Mutating a nanobody against a Phenylobacterium peptidase

The target is a peptidoglycan DD-metalloendopeptidase family protein from Phenylobacterium sp., or possibly one domain of it.

Target sequence: REHEGVDYVATAGQTVTAPISGYVSKIGYAYPDDQTLRFVEIDNPALHLTARVFYVDPGVAVGDAVAIGHPIGAAHSLQQRYRGITDHVHLEIAEAGQKVDAQRLILARNETVPVEAAGD

Starting nanobody: QVQLQESGGGLVQAGGSLRLSCAAAGRTSSILTVGWFRQAPGKEREFVGTMFLEVGKTYYADSVKGRFIISRDNAKNTVYLQMNSLKPEDTAVYYCAAKLDSNIVDWWKYYWGQGTQVTVSS

Predicted structure:
């Protein structure tokens, strides 16, 4: 079965970029009990795409228009919640109302990866 | 749970104007955006424009920029699409769609109206 998202290794403070073009539709929290780990959601109604980029300190606001590759924030360290884990960002994409394999979708569209890629 | 109903479609001559309404019912306080889309026969549904309700920002497809204006009436839970300088190419069924604020379940989902026909004659 397809996994729910893709992890990209990212050093804390590393610039994170938009994985799709669209509009910032939400800035939220990855966990209800942790105000330090957040996500940026980007909605592209023309392409029927919605993306969430987790573990990012946002550098954009709801309603902002972003192009693919536009900076959206900086990677946030995971060490306080997950001591010893490799710091990363997590990407989820939904297309036409279904969650999809984000890595396959990005490669098929020949677009820049959301951070300087280091693999899962 | 949001229900949307479009109205205001009809036949109009090229160069004319028409205003569509999208009335929302149900849990309308959760709506983040209301967008307009259109679908001509034999074509895929295409994006027309959207409004972010909290901040009032609007965005439009290039094909309608400067001709179409999205506005709202908060008291009536209604979003409007003012269409000016209409062209035969604007002929389509027009749909409104809402995206709701959701942290966990169905955060990508749009809620669609039933559509209203706009026909622009030359």
């Amino acid at each position: 079965r397809e996994h729910e998202g893709v992890d990209y290794v990212a050093t804390a403070g590393q610039t994170v970029t938009a994985p799709i073009s669209g509009y910032v539709s939400k800035i939220g929290y990855a966990y209800p009990d942790d105000q330090t780990l957040r996500f940026v959601e980007i909605d592209n109604p023309a392409l029927h795409l919605t993306a969430r980029v987790f573990y990012v300190d946002p550098g954009v606001a709801v309603g902002d228009a972003v192009a693919i590759g536009h900076p959206i924030g900086a990677a946030h360290s995971l060490q306080q919640r997950y001591r010893g884990i490799t710091d990363h960002v997590h990407l989820e994409i939904a297309e036409a109302g279904q969650k999809v394999d984000a890595q396959r979708l990005i490669l098929a569209r020949n677009e820049t990866v959301p951070v300087e890629a280091a693999g899962d | 749970q949001v229900q949307l109903q479009e109205s205001g479609g009809g036949l109009v001559q090229a160069g004319g104007s028409l205003r569509l309404s999208c009335a929302a019912a149900g849990r309308t306080s959760s709506i983040l955006t209301v967008g307009w889309f259109r679908q001509a026969p034999g074509k895929e549904r295409e994006f027309v424009g959207t409004m972010f309700l909290e901040v009032g920002k609007t965005y439009y497809a290039d094909s309608v920029k400067g001709r179409f204006i999205i506005s709202r009436d908060n008291a009536k839970n209604t979003v409007y699409l003012q269409m000016n300088s209409l062209k035969p190419e604007d002929t389509a069924v027009y749909y409104c769609a809402a995206k709701l604020d959701s942290n966990i379940v169905d955060w990508w989902k749009y809620y669609w109206g039933q559509g209203t026909q706009v026909t622009v004659s030359s």

Numbering runs sequentially along each chain, not by an antibody scheme. The target site is made of strands and loops, with a largely nonpolar patch at Tyr23, Pro45 and Val62 and charges at Lys26, Asp43, Arg52 and Asp64. The nanobody meets it with two framework phenylalanines and its CDR2 and CDR3 loops.

All structures and binding effects here are computed predictions, not laboratory measurements. Each mutant is made from and compared with the reference, the best design so far.

Problem: What happens on changing the nanobody's phenylalanine 52 to glutamate and tyrosine 59 to proline?

Solution: Computed binding goes down, and no reliable pose emerges. Both CDR2 rings lie against target Tyr23 and Gly63 in the reference. A charge probably suits that surface poorly, and proline may distort the backbone, but either mutation could be responsible.

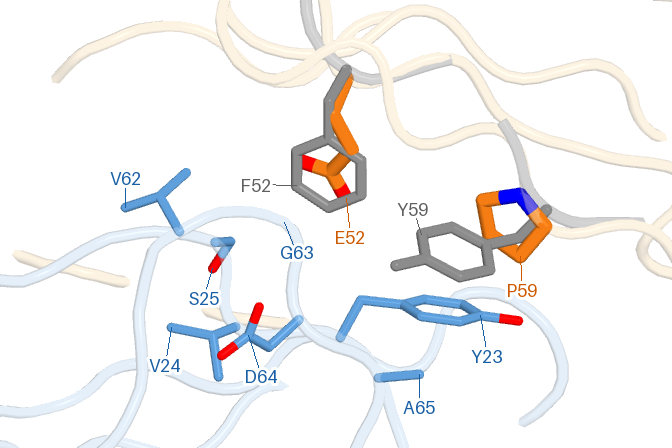
Glu52 and Pro59 overlaid on the reference pose near target Tyr23 and Gly63, with old side chains gray, new ones orange and target residues blue. These views use one predicted model apiece and draw its polar contacts as dashes; the text goes by what most predictions agree on, which may be fewer bonds.

Problem: How does a mutant fare with phenylalanine 52 to tyrosine, aspartate 101 to tyrosine, serine 102 to glutamate and tryptophan 107 to glutamate?

Solution: The modelled interaction gets much weaker, with no dependable placement. Besides adding a hydroxyl in CDR2, this removes CDR3's salt bridge to target Lys26 and its ring against target Thr50, Arg52 and Glu92. The individual costs cannot be separated.

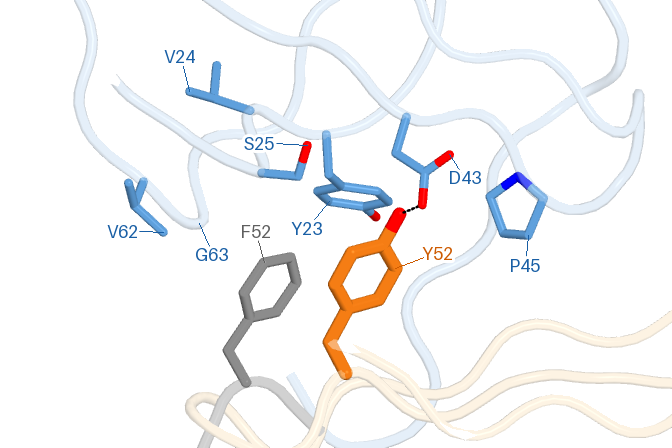
Phenylalanine 52 to tyrosine, beside target Tyr23, Val24 and Val62.

Problem: What about aspartate 101 to tryptophan with serine 102 to glycine?

Solution: Computed binding falls sharply, leaving the pose uncertain. Tryptophan cannot replace the charge pairing with target Lys26, and glycine may loosen the stretch of CDR3 backbone that hydrogen bonds to target Arg52.

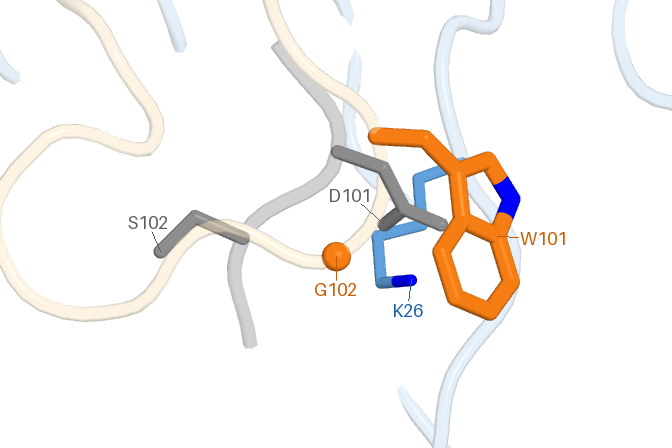
Trp101 and Gly102 overlaid on the reference pose near target Lys26.

Problem: What follows from leucine 32 to alanine in CDR1 and isoleucine 104 to serine in CDR3?

Solution: The modelled interaction gets stronger, and this mutant becomes the reference. Leu32 only grazes target Ser25, while Ile104 and both replacements make no lasting contact, so the contacts do not explain the gain.

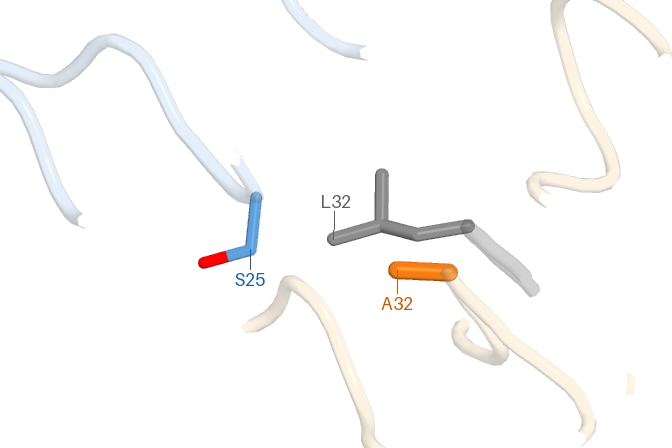
Leucine 32 to alanine, near target Ser25.

Problem: Within CDR3, what do asparagine 103 to aspartate and valine 105 to threonine do?

Solution: Computed binding goes up, and both are kept. Where Asn103 only brushes target Lys26 and Arg52, Asp103 rests against the lysine, forms a salt bridge with it and bonds through its backbone to the arginine. Charge matching is a plausible cause, although Thr105, without steady contact, could help indirectly.

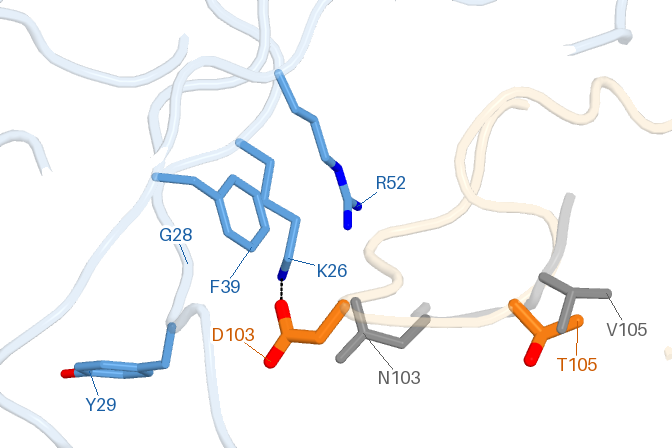
The new Asp103 and Thr105, with target Lys26, Tyr29 and Arg52.

Problem: What is the effect of alanine 32 to isoleucine?

Solution: The modelled interaction strengthens, giving a new reference. Either side chain just skims target Ser25, whose packing partner switches from binder Phe52 to binder Lys99. The larger residue may work by adjusting its neighbours.

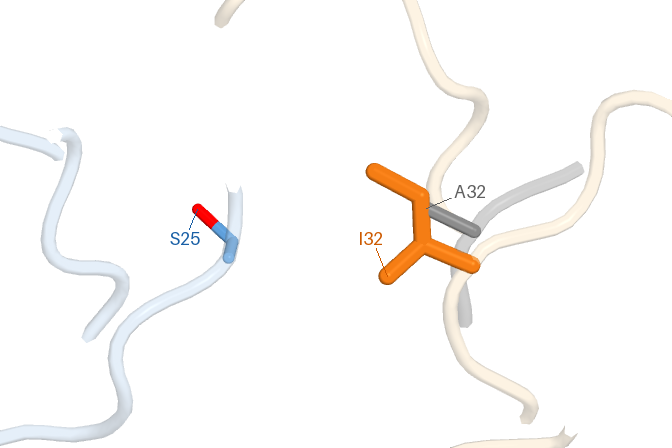
Alanine 32 to isoleucine, near target Ser25.

Problem: How do serine 102 to isoleucine and tryptophan 108 to serine fare together?

Solution: Computed binding goes down. The pose shifts, and neither new residue holds a contact. Position 102 loses its backbone bond to target Arg52, and position 108 its packing around target Ala94 and Gly97. New packing on target Ser25 and Lys26 apparently fails to compensate.

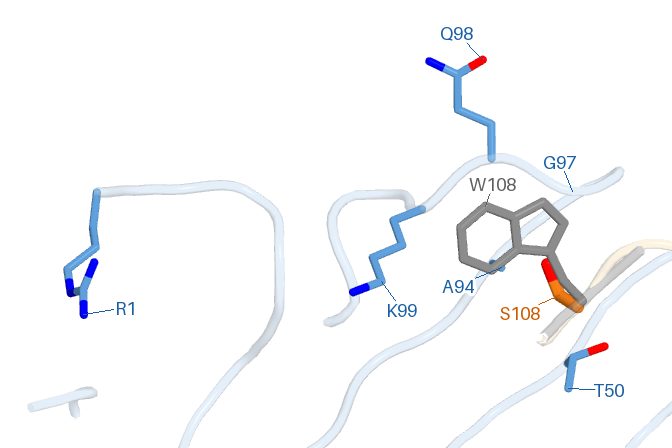
Tryptophan 108 to serine, with target Ala94, Gly97 and Lys99.

Problem: What does aspartate 101 to tyrosine do alone?

Solution: The modelled interaction becomes far weaker, without a trustworthy pose. A bulky neutral ring replaces the carboxylate paired with target Lys26, suggesting that this salt bridge is an anchor.

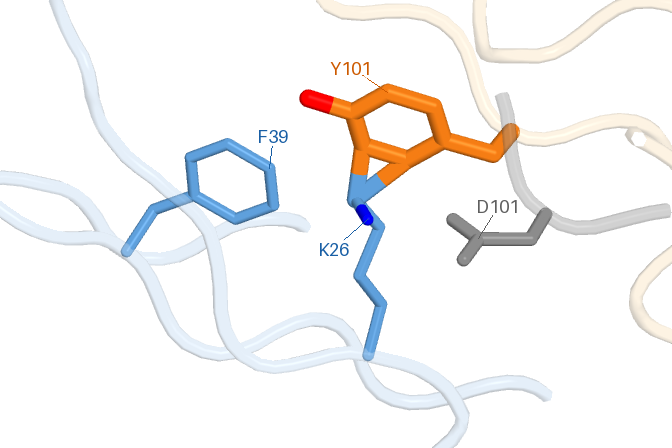
Aspartate 101 to tyrosine, beside target Lys26 and Phe39.

Problem: What comes of combining isoleucine 32 to valine, tyrosine 59 to histidine, serine 102 to glycine and tyrosine 110 to arginine?

Solution: Computed binding drops steeply. His59 and Gly102 preserve the old contacts, while Val32 loses a faint touch on target Ser25. Arg110 makes a salt bridge to target Asp43 in place of tyrosine's packing and hydrogen bond. No single culprit is evident, but a new charge pair is no guarantee of improvement.

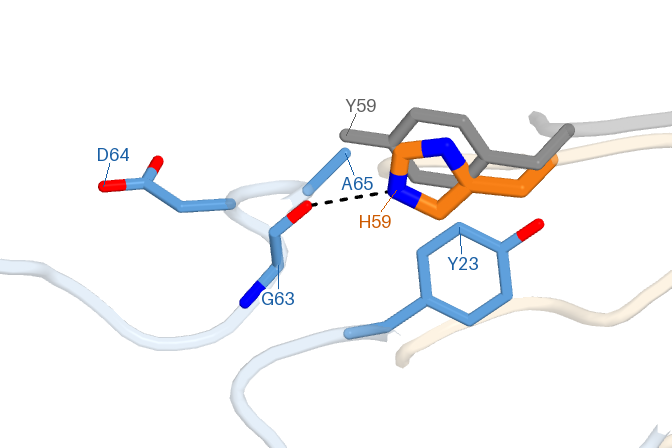
Tyrosine 59 to histidine, with target Tyr23, Gly63 and Ala65.

Problem: What happens with aspartate 106 to glycine?

Solution: Computed binding is about unchanged, and the reference stays. Neither residue at this CDR3 position steadily engages the target.

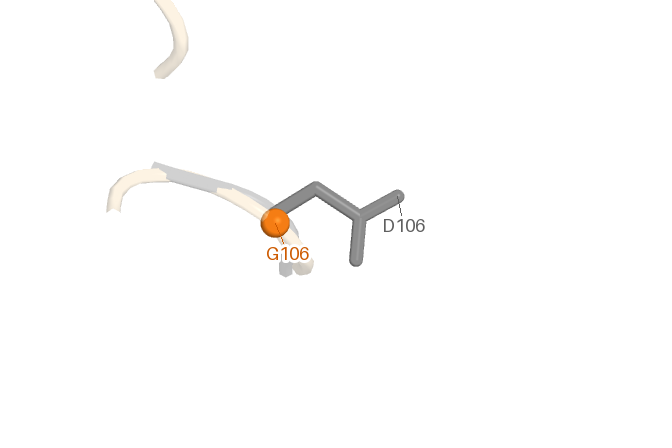
Aspartate 106 to glycine, with no target residue near enough to draw.

Problem: What results from tyrosine 59 to methionine and lysine 99 to proline?

Solution: The modelled interaction weakens greatly, and no convincing pose is found. In the reference, binder Tyr59 lies against target Tyr23 and Ala65, while binder Lys99 touches target Ser25 and Asp43 and pairs with Glu41. Losing the ring, losing the charge or kinking CDR3 could each matter.

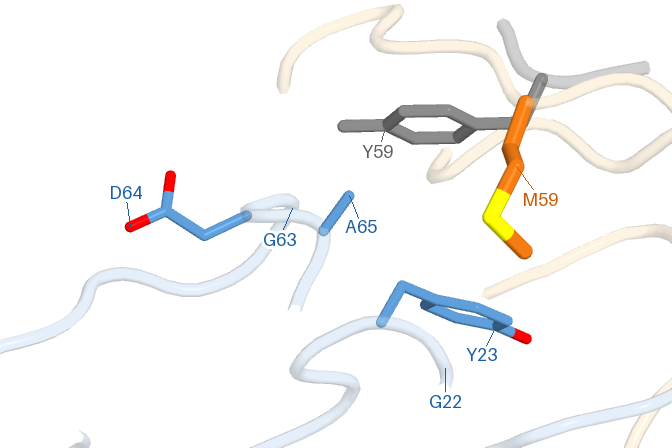
Tyrosine 59 to methionine, with target Tyr23, Gly63 and Ala65.

Problem: What if threonine 33 to serine accompanies serine 102 to isoleucine, aspartate 106 to glycine and tryptophan 108 to serine?

Solution: Computed binding goes up, and all four enter the reference. In a shifted pose, Gly106 bonds through its backbone to target Lys26, and Ser108 bonds through both backbone and side chain to target Glu41. Ser33 and Ile102 have no steady contact. Binder Lys99 gains a salt bridge to target Asp43, while binder Asp103 loses its bridge to target Lys26.

On the same reference, the mutations at 102 and 108 lower computed binding and the one at 106 is neutral, so the effects seem to depend on each other. Glycine may let the loop settle differently, though a role for Ser33 cannot be excluded.

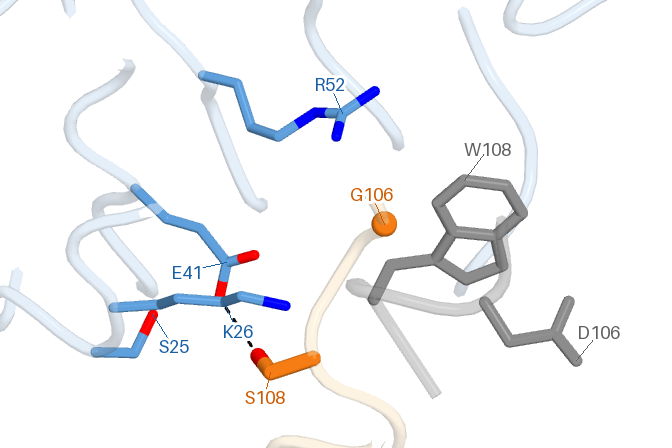
The new Ser108 and Gly106 near target Lys26 and Glu41, with the old binder overlaid on the new pose.

Problem: How does aspartate 103 to isoleucine fare?

Solution: Computed binding goes far down, and the pose becomes unreliable. Asp103 now bonds to target Lys26 only through its backbone, so contacts alone hardly explain the loss. A branched, nonpolar side chain may disturb the loop or remove useful charge near the lysine.

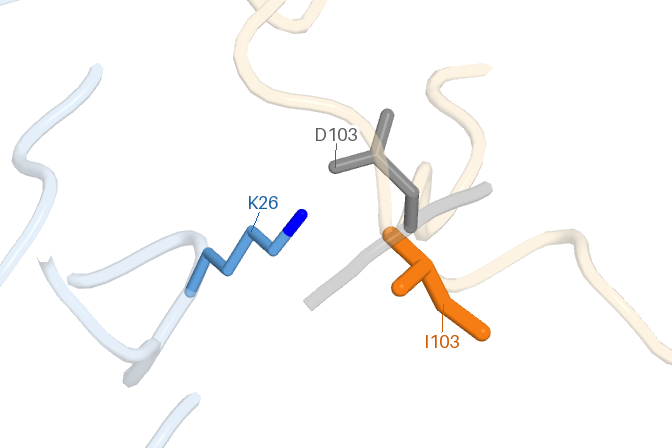
Aspartate 103 to isoleucine, beside target Lys26.

Problem: What does phenylalanine 52 to methionine do?

Solution: A much weaker modelled interaction results. The ring covers target Tyr23, Val62 and Gly63, whereas methionine reaches only Tyr23, and hydrogen bonds elsewhere to target His48 and Ala65 disappear. This patch seems to need a broad, flat shape as well as hydrophobicity.

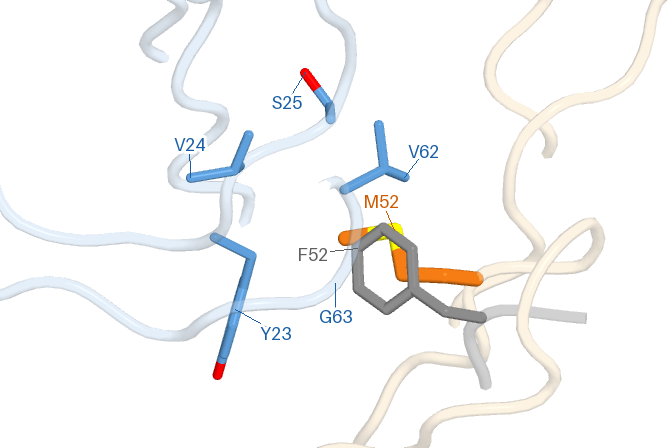
Phenylalanine 52 to methionine, with target Tyr23, Val62 and Gly63.

Problem: What about serine 104 to asparagine?

Solution: The modelled interaction holds roughly level, so serine stays. Both residues rest on target Tyr29 and share a backbone-to-backbone hydrogen bond with it, which probably explains the tolerance.

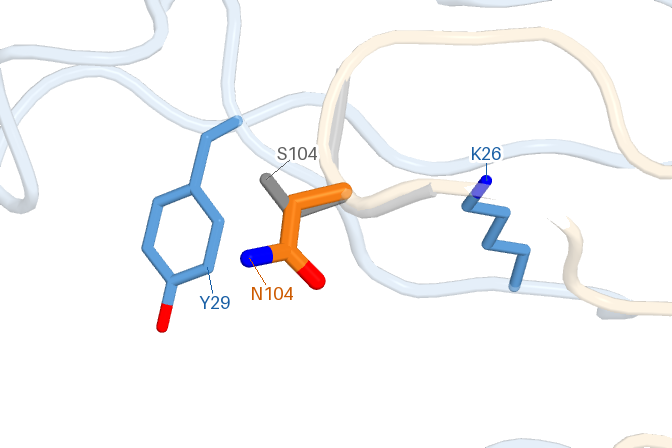
Serine 104 to asparagine, with target Lys26 and Tyr29.

Problem: What follows from threonine 105 to glutamine and tyrosine 110 to asparagine?

Solution: Computed binding goes down, and neither is kept. Gln105 retains contact with target Tyr31, Pro32 and Arg52 but loses Tyr29. The shorter Asn110 gives up both packing and hydrogen bonding with target Asp43. Either loss could contribute.

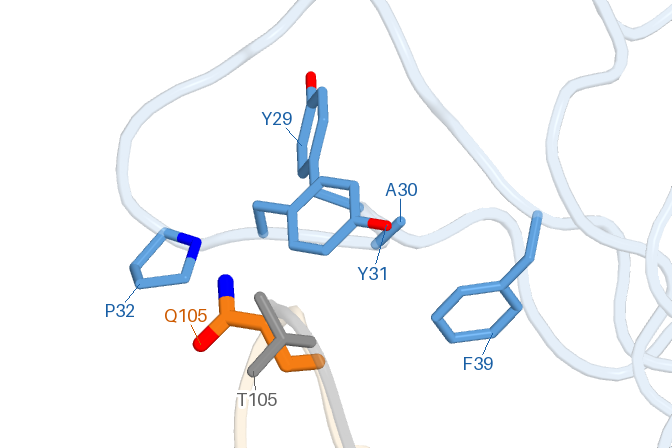
Threonine 105 to glutamine, with target Tyr29, Tyr31 and Pro32.

The best design is the last reference, with far stronger computed binding than the start and a confidently predicted interface. Its changed residues are Ile32, Ser33, Ile102, Asp103, Ser104, Thr105, Gly106 and Ser108.

Final nanobody: QVQLQESGGGLVQAGGSLRLSCAAAGRTSSIISVGWFRQAPGKEREFVGTMFLEVGKTYYADSVKGRFIISRDNAKNTVYLQMNSLKPEDTAVYYCAAKLDIDSTGWSKYYWGQGTQVTVSS

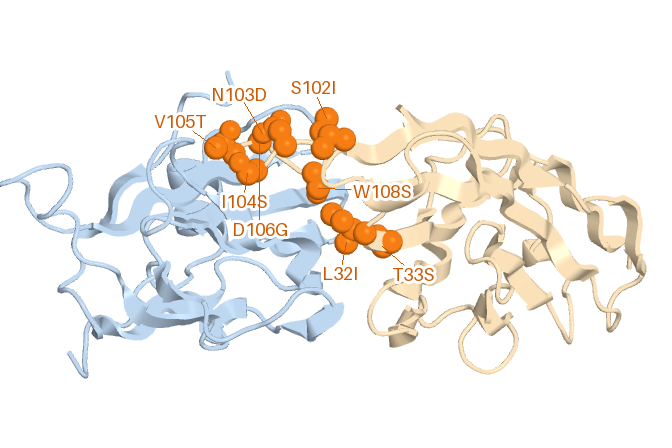
The whole final complex, with the target pale blue, the binder pale orange and side chains that differ from the start as orange spheres.

For this target, the predictions favor aromatic cover of the nonpolar patch: binder Phe52 and Tyr59 around target Tyr23, and binder Phe37 and Phe47 on target Pro45. In CDR3 they favor aspartates at 101 and 103 near target Lys26, lysine at 99 and tyrosine at 110 against target Asp43, and tryptophan at 107 across target Thr50, Arg52 and Glu92. Small residues at binder positions 104 to 106 and 108 accompany backbone hydrogen bonds to target Tyr29, Arg52, Lys26 and Glu41.

Single mutations argue most clearly against methionine at binder position 52 and against bulky neutral replacements for the two aspartates. Evidence against prolines at 59 and 99, or replacing binder Trp107 or Tyr110, comes only from combinations. The predictions favor giving up binder Trp108 only when other changes, probably including glycine at 106, let CDR3 form new hydrogen bonds.